Researcher: Which surface does the binder cover? The target is a CoA-binding protein from a Candidatus Aminicenantes bacterium, possibly just one domain of it, and the binder is a 70-residue minibinder.

Target: MVTPEIREALEILKKARTLAVVGATPHQEKYGYKILEALQAAGYQVLPVNPKYDAIAGVTCFPSLQALPLKPEIVVTVVPPEVTARIVDECSQLGLPVIWMQPGSWSEEIVARARDYGLKVVHDLCLLFSLKNLNFPDPSF

Starting binder: QEYDESLFEDDRMDEIDRAMMKSMFAEAVFRYRRFKEAGGDEEEFYRLIREFFEDEEMLRALYEVLRRLQ

Predicted structure:
């Protein structure tokens, strides 16, 4: 089901140029890698964020959102909710207006706090399906 | 401020991977139903969805569920 909120999120994604991926990883079997790879293949500038790594897939990896050299238009979280809670606070502090939380990365409390800050929150839509734009004969997607 | 690196360890990140896989499975079932309602070719659907799943066991499970929806 495509709600007005989901439709708006897809329009934001379509217009964005730079995204941060919090939870990016060099391990190709993990979704943090798959999301990074899919975004790069789609032509986005991606800023990986993970304190464990200096580089991922040949791209500089940053230890935090505060360390980023650019302001991403969308912050993606693919991390435990405890980390997403911190990212929500940082998005507010750094003026980063959009957070896209992957399955398993959020709780109702975290989403509510992000919305109280005035952030645009996507939390019930998988980014990978949104990016691949599968050519099903169903025009609603 | 640094994040708690223990939350980025494999056992915690594996929980995220499992949640992602479950979500992708549910989304695939939802799209299959809409695809079928639109009169789509089932073999074409399977070809398109293989791009998202690397695990043959997961694909087999999805295939079994989708067959029951026919």
């Amino acid at each position: 089901m495509v709600t007005p909120e989901i439709r708006e999120a897809l329009e934001i994604l379509k217009k964005a140029r730079t995204l941060a991926v919090v939870g990016a990883t060099p391990h190709q079997e993990k979704y943090g890698y798959k999301i990074l790879e899919a975004l790069q293949a789609a032509g986005y500038q991606v800023l990986p964020v993970n304190p464990k790594y200096d580089a991922i897939a040949g791209v500089t990896c940053f230890p935090s959102l505060q360390a980023l050299p650019l302001k991403p238009e969308i912050v993606v979280t693919v991390v435990p909710p405890e980390v997403t809670a911190r990212i929500v606070d940082e998005c507010s502090q750094l003026g980063l207006p959009v957070i896209w939380m992957q399955p398993g990365s959020w709780s109702e409390e975290i989403v509510a706090r992000a919305r109280d800050y005035g952030l645009k929150v996507v939390h019930d839509l998988c980014l990978l399906f949104s990016l691949k734009n599968l050519n099903f004969p169903d025009p609603s997607f | 401020q640094e994040y708690d690196e223990s939350l980025f360890e494999d056992d915690r990140m594996d929980e995220i991977d499992r949640a992602m896989m479950k979500s992708m499975f549910a989304e695939a079932v939802f799209r299959y139903r809409r695809f079928k309602e639109a009169g789509g070719d089932e073999e074409e659907f399977y070809r398109l969805i293989r791009e998202f799943f690397e695990d043959e066991e997961m694909l087999r499970a999805l295939y079994e569920v989708l067959r029951r929806l026919q």

Modeller: It covers a long stretch of loops and helices. The binder's opening loop lies near target Pro51, Val83 and Glu90. Its first helix crosses target Val79, Pro103 and Tyr31, and its second meets Leu128, Phe129 and Phe136. Every structure and outcome here is a prediction, with no measured affinity behind it.

Researcher: Each variant mutates the best binder so far, the parent. What about Asp14 to Met, Asp17 to Glu and Phe30 to Val, in the first helix?

Modeller: The variant scores level with the parent, which stays. Both aspartates lose salt bridges to target Lys30, though Glu17 keeps the hydrogen bond to the backbone of target Tyr31. Binder position 30 has no steady contact either way. Those bridges may be dispensable.

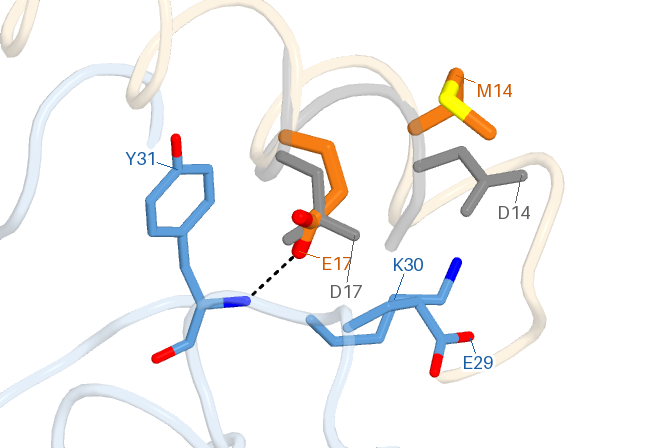
Asp17 to Glu and Asp14 to Met near target Lys30 and Tyr31, with old side chains gray, new ones orange and target residues blue. Dashes in these pictures mark polar contacts in a single prediction; the discussion ignores those that don't recur across predictions.

Researcher: And Met13 to Arg with Arg31 to Gln?

Modeller: That pair is expected to hurt. Arg13 hydrogen-bonds to the backbone of target Gly23 but gives up methionine's packing on Val79. Gln31 hydrogen-bonds to target Asn133 but leaves Phe129 and Phe141. Polar contacts may be poor compensation for lost packing, though either mutation could be responsible.

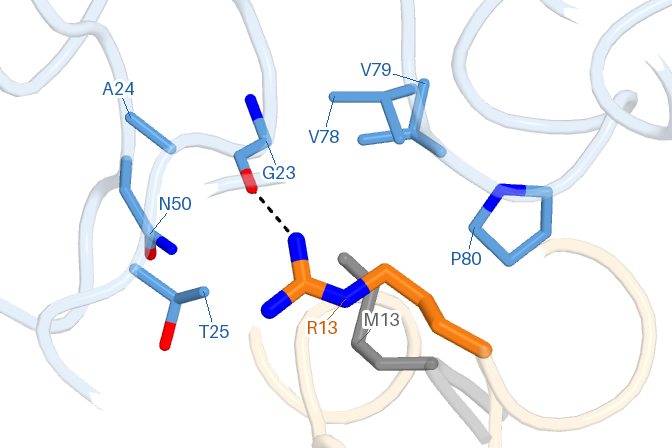
Met13 to Arg near target Gly23 and Val79.

Researcher: Further along that helix, Glu27 to Val and Arg34 to Trp?

Modeller: No change is predicted. Val27 still touches target Phe129 and adds Asn135, while Trp34 trades a hydrogen bond to target Ser140 for packing on Pro137 and Pro139. Neighbouring contacts are also lost, so the changes may cancel.

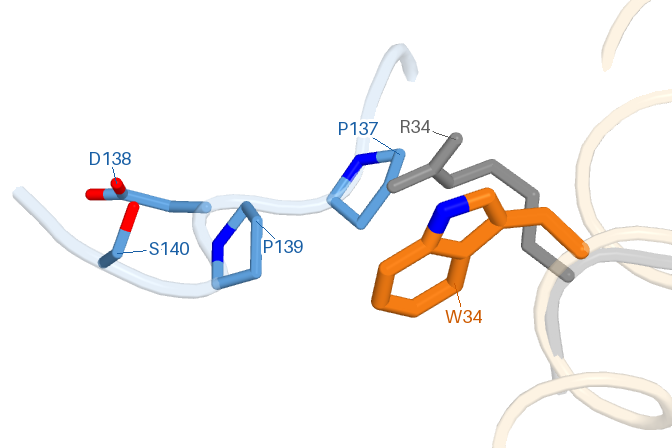
Arg34 to Trp beside target Pro137, Pro139 and Ser140.

Researcher: What does Glu54 to Ile do, in the loop after the second helix?

Modeller: It is a predicted gain, and this variant becomes the parent. Glutamate had no steady contact, whereas isoleucine packs against target Glu29, Tyr31 and Lys34. The backbone of binder Phe52 also gains a hydrogen bond to target Tyr31. A nonpolar side chain probably suits that ring and the carbon stems of its charged neighbours.

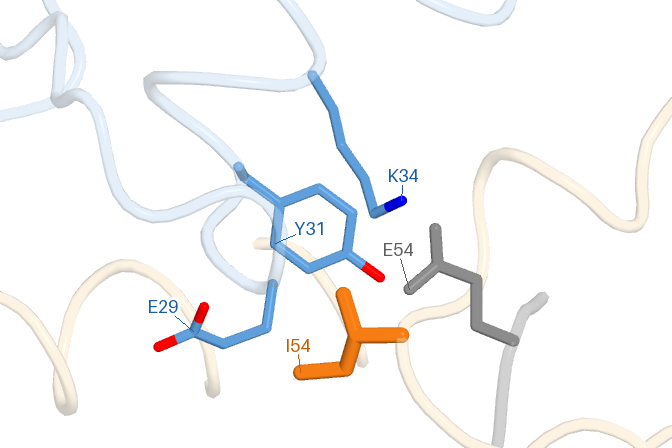
Glu54 to Ile by target Glu29, Tyr31 and Lys34.

Researcher: Ile16 to Leu, in the first helix?

Modeller: It is predicted to bind worse. Leucine keeps target Val78, Val79, Pro80 and Gly104, and adds Ser105, so the contacts don't explain the loss. Isoleucine's branching near the backbone may simply fit better.

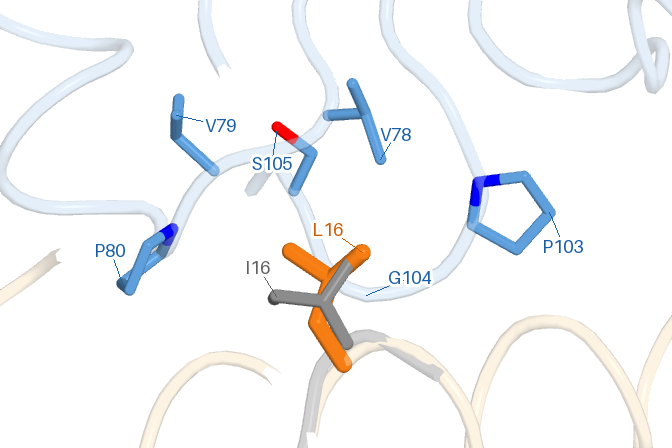
Ile16 to Leu among target Val78, Val79, Pro80, Gly104 and Ser105.

Researcher: How about Tyr3 to Asn, Arg34 to Glu and Phe52 to Leu?

Modeller: Together they score below the parent. Asn3 loses tyrosine's packing on target Pro51, Ser64 and Ile87, and its hydrogen bonds to Glu90 and the Leu65 backbone. Binder position 34 only grazes the target either way. Leu52 keeps target Leu128 and swaps Lys132 for Phe129. The missing tyrosine is the likeliest cause, though it isn't isolated here.

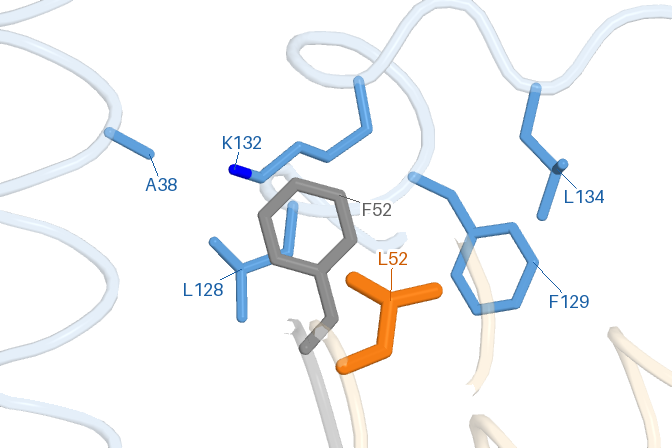
Phe52 to Leu near target Leu128, Phe129 and Lys132.

Researcher: And Arg34 to Glu with Phe52 to Met and Phe53 to Ala?

Modeller: The prediction is essentially unchanged, so the parent stays. Met52 retains target Leu128 and Lys132 and adds Phe129, while binder positions 34 and 53 remain marginal. Position 52 apparently doesn't need a ring.

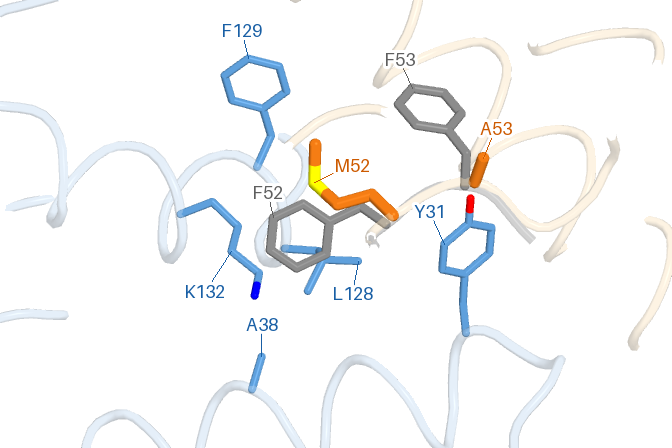
Phe52 to Met and Phe53 to Ala near target Tyr31, Leu128, Phe129 and Lys132.

Researcher: In the opening loop, Glu9 to Lys?

Modeller: This is predicted to diminish binding. Glutamate formed a salt bridge with target Lys52, and lysine finds no steady partner. Reversing the charge removes an attraction and may add repulsion.

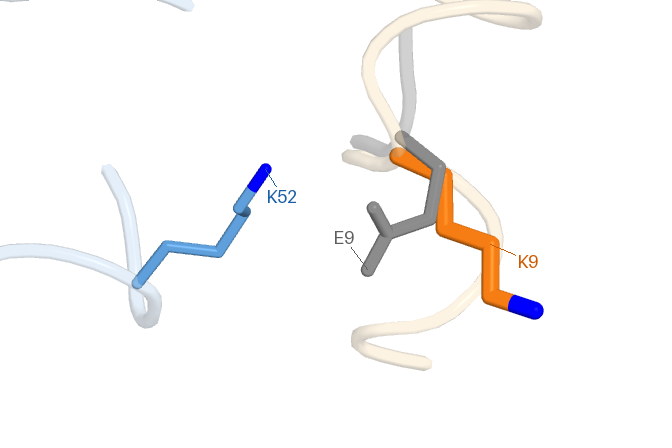
Glu9 to Lys beside target Lys52.

Researcher: Met58 to Tyr, in the third helix?

Modeller: It scores about the same and isn't kept. Neither side chain makes steady contact with the target, which probably explains the indifference.

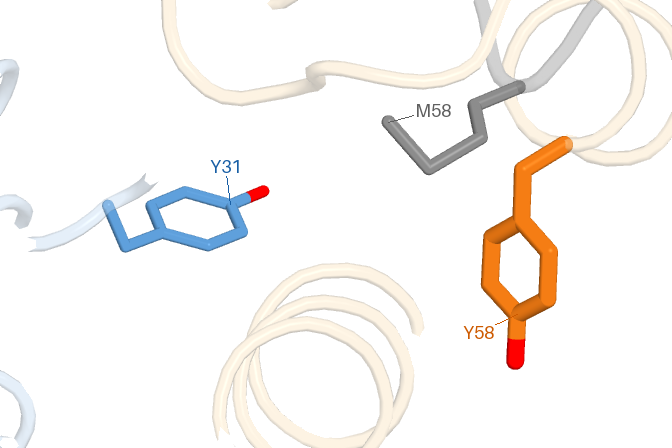
Met58 to Tyr, shown with target Tyr31.

Researcher: What about Glu27 to Arg with Phe35 to Arg?

Modeller: They are expected neither to help nor to hurt. Arg27 packs on target Phe129 as glutamate did, suggesting that charge matters little there. Arg35 leaves target Phe136 and only brushes Asp138, with no evident net cost.

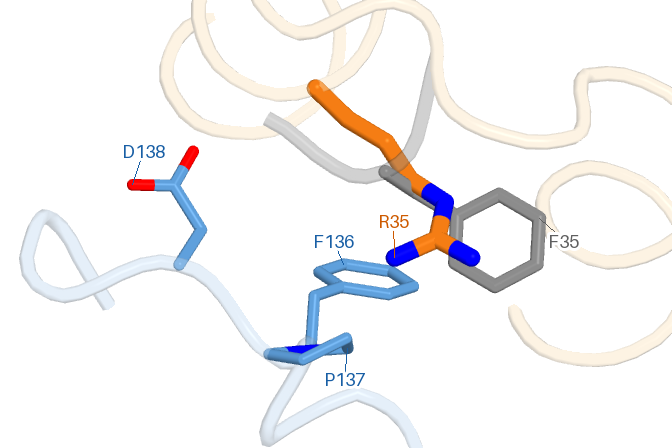
Phe35 to Arg near target Phe136 and Asp138.

Researcher: Asp14 to Glu alone?

Modeller: Predicted binding holds steady, and the parent stays. The longer acid loses the salt bridge to target Lys30, as methionine did, so this bridge seems to contribute little.

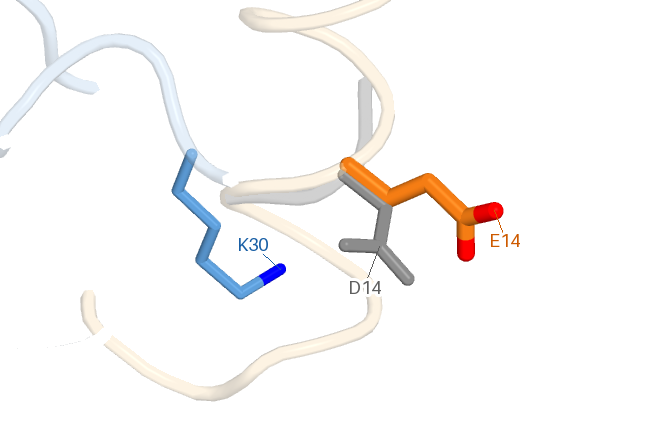
Asp14 to Glu near target Lys30.

Researcher: Leu7 to Arg, Arg31 to Lys and Met58 to Phe?

Modeller: That is a predicted loss. Arg7 keeps its packing on target Glu82 and Val83 and adds a salt bridge to Glu82, while Phe58 hardly reaches the target. Lys31 picks up target Phe136 but loses Phe141 and the hydrogen bond arginine makes to Asn133 in this parent. Binder Phe52 also loses its hold on target Tyr31 and Leu128. Both replacements of Arg31 occur in losing variants, but neither acts alone.

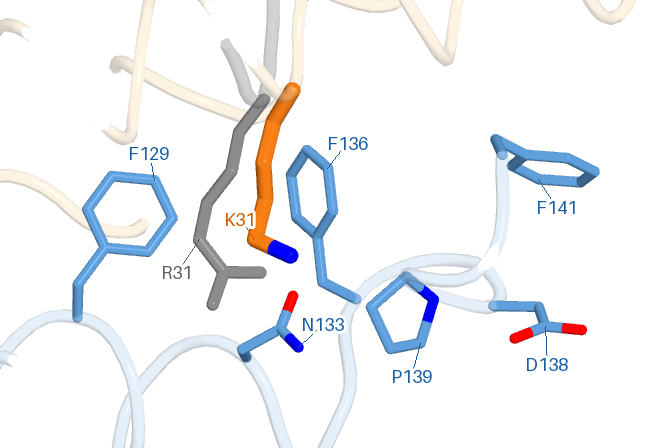
Arg31 to Lys among target Phe129, Asn133, Phe136 and Phe141.

Researcher: What happens with Tyr3 to Phe?

Modeller: It is predicted to bind worse. The ring still packs on target Pro51, Ser64, Ile87 and Glu90, but the hydrogen bonds to Glu90 and the Leu65 backbone disappear. Since only the hydroxyl is removed, those bonds probably matter.

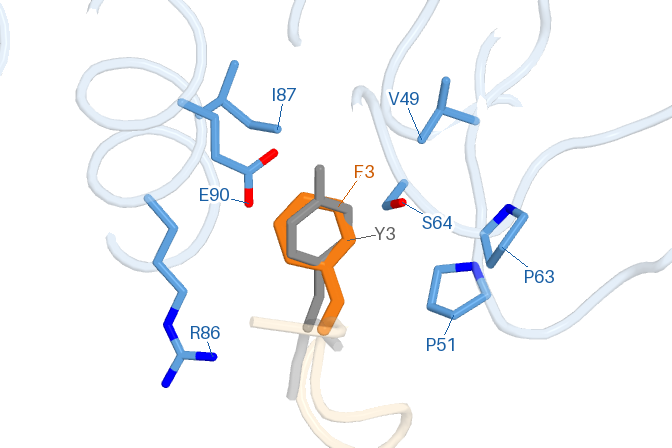
Tyr3 to Phe among target Pro51, Ser64, Ile87 and Glu90.

Researcher: And Ala28 to Ser with Phe52 to Leu?

Modeller: The pair is predicted to boost binding and becomes the new parent. Ser28, like alanine, only skims target Phe129. Leu52 again trades target Lys132 for Phe129 while keeping Leu128, and the backbone of binder Ile54 gains a hydrogen bond to target Tyr31. Leucine may suit this hydrophobic patch, its earlier showing perhaps masked by the loss of binder Tyr3, but serine could share the credit.

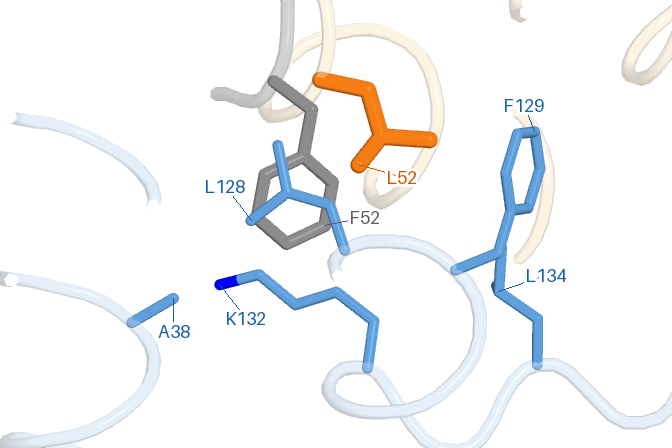
Phe52 to Leu beside target Leu128, Phe129 and Lys132.

Researcher: Tyr3 to Asn, Phe35 to Trp and Ala38 to Lys?

Modeller: The combination is expected to hurt. Asn3 again makes no steady contact. Trp35 keeps target Phe136 and adds Pro137, which Lys38 no longer packs against. Binder Asp4 gains a salt bridge to target Arg86, apparently too little to offset the missing tyrosine.

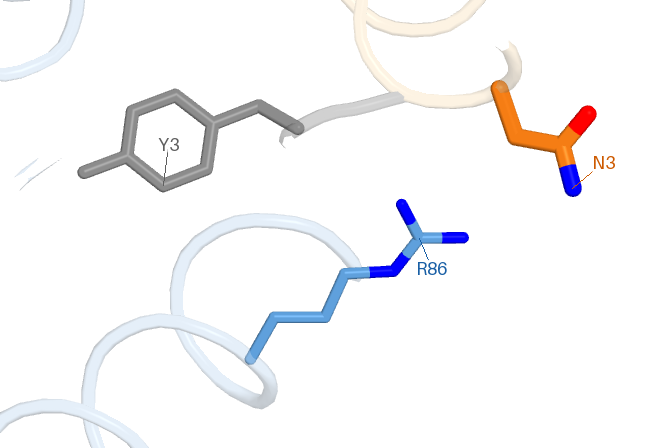
Tyr3 to Asn near target Arg86, with the old binder laid onto the new pose.

Researcher: Gln1 to Asn with Met20 to Ile?

Modeller: This one scores on a par with the parent and is set aside. Asn1 loses a hydrogen bond to target Gln66, while Ile20 preserves methionine's packing on target Tyr31, Gln102 and Pro103. Either hydrophobic side chain seems to serve.

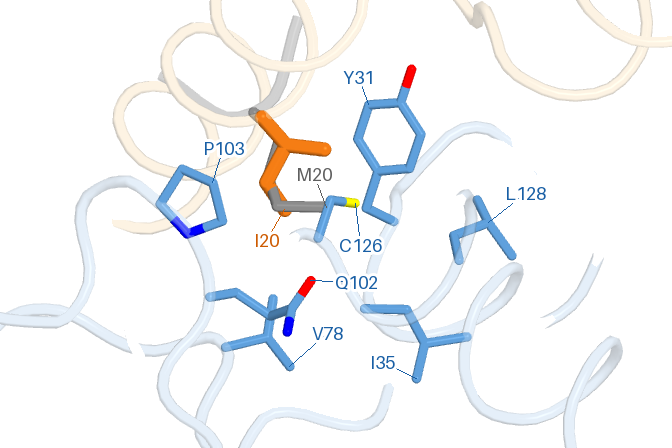
Met20 to Ile near target Tyr31, Gln102 and Pro103.

Researcher: What about Met21 to Asp, Phe30 to Glu and Phe35 to Trp?

Modeller: They are expected to help, and all three are carried forward. Asp21 adds a hydrogen bond to target Tyr31 while still packing against it. Glu30 gives up contact with target Pro139. Trp35 extends from target Phe136 to Ser140 and Phe141, and binder Arg31 and Phe45 now engage Phe141 too. The new bond and the aromatic cluster are both plausible causes, and can't be separated here.

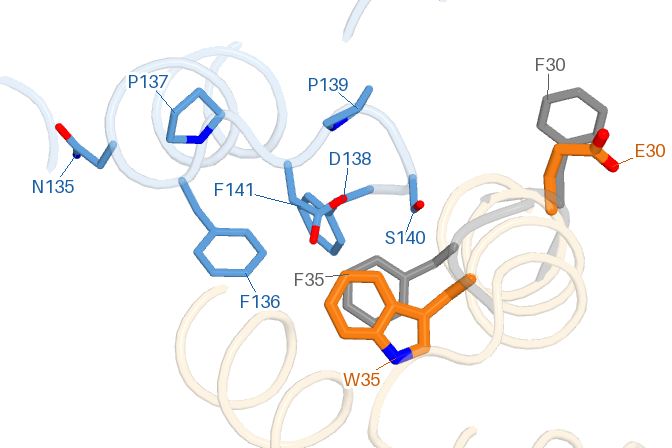
Phe35 to Trp and Phe30 to Glu near target Phe136, Pro139, Ser140 and Phe141.

Researcher: Ser6 to Pro with Leu7 to Tyr?

Modeller: The variant scores below the parent. Binder position 6 has no steady contact either way, and Tyr7 adds target Pro80 to Glu82 and Val83. The salt bridge to target Lys52 passes from binder Glu9 to Asp10. The contacts give no clear reason, though proline or the bulkier ring may disturb the loop.

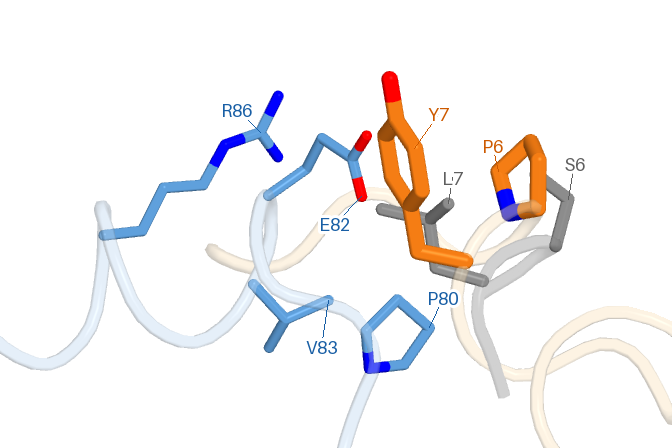
Leu7 to Tyr and Ser6 to Pro near target Pro80, Glu82 and Val83.

Researcher: Which design is best overall?

Modeller: The one carrying Glu54 to Ile, Ala28 to Ser, Phe52 to Leu, Met21 to Asp, Phe30 to Glu and Phe35 to Trp. It is predicted to bind far better than the start, with a confidently modelled interface.

Final binder: QEYDESLFEDDRMDEIDRAMDKSMFAESVERYRRWKEAGGDEEEFYRLIRELFIDEEMLRALYEVLRRLQ

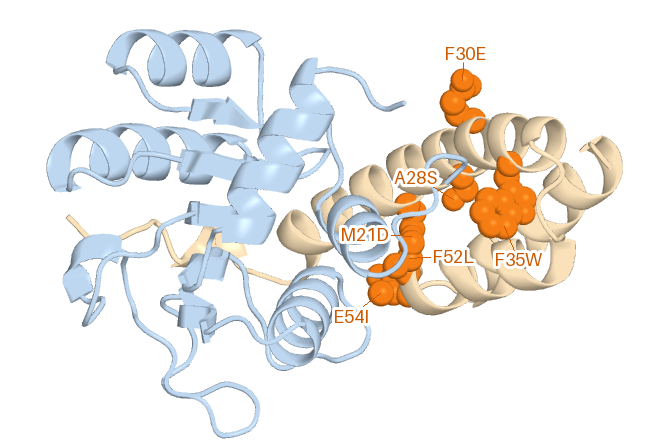
The whole final complex, with the target pale blue, the binder pale orange and side chains that differ from the start as orange spheres.

Researcher: So what does this target want from a binder?

Modeller: The predictions favor three features supported by single mutations on the binder's first loop and helix: Tyr3 with its hydroxyl toward target Glu90 and Leu65, Glu9 facing target Lys52, and isoleucine at 16 against target Val78 to Pro80. A fourth is nonpolar Ile54 beside target Tyr31.

With less certainty, because they changed in groups, they favor binder Leu7 on target Val83, Met13 on Val79, Asp21 bonding to Tyr31, Leu52 on Phe129, and Arg31 and Trp35 around Phe141. Binder Phe8 and Met24 supply further hydrophobic packing, but are untested. Binder positions 14, 27, 34 and 58 look tolerant.

Avoid removing the binder's Tyr3 hydroxyl, reversing the charge at 9 or putting leucine at 16, and don't assume that an extra contact or salt bridge improves predicted binding.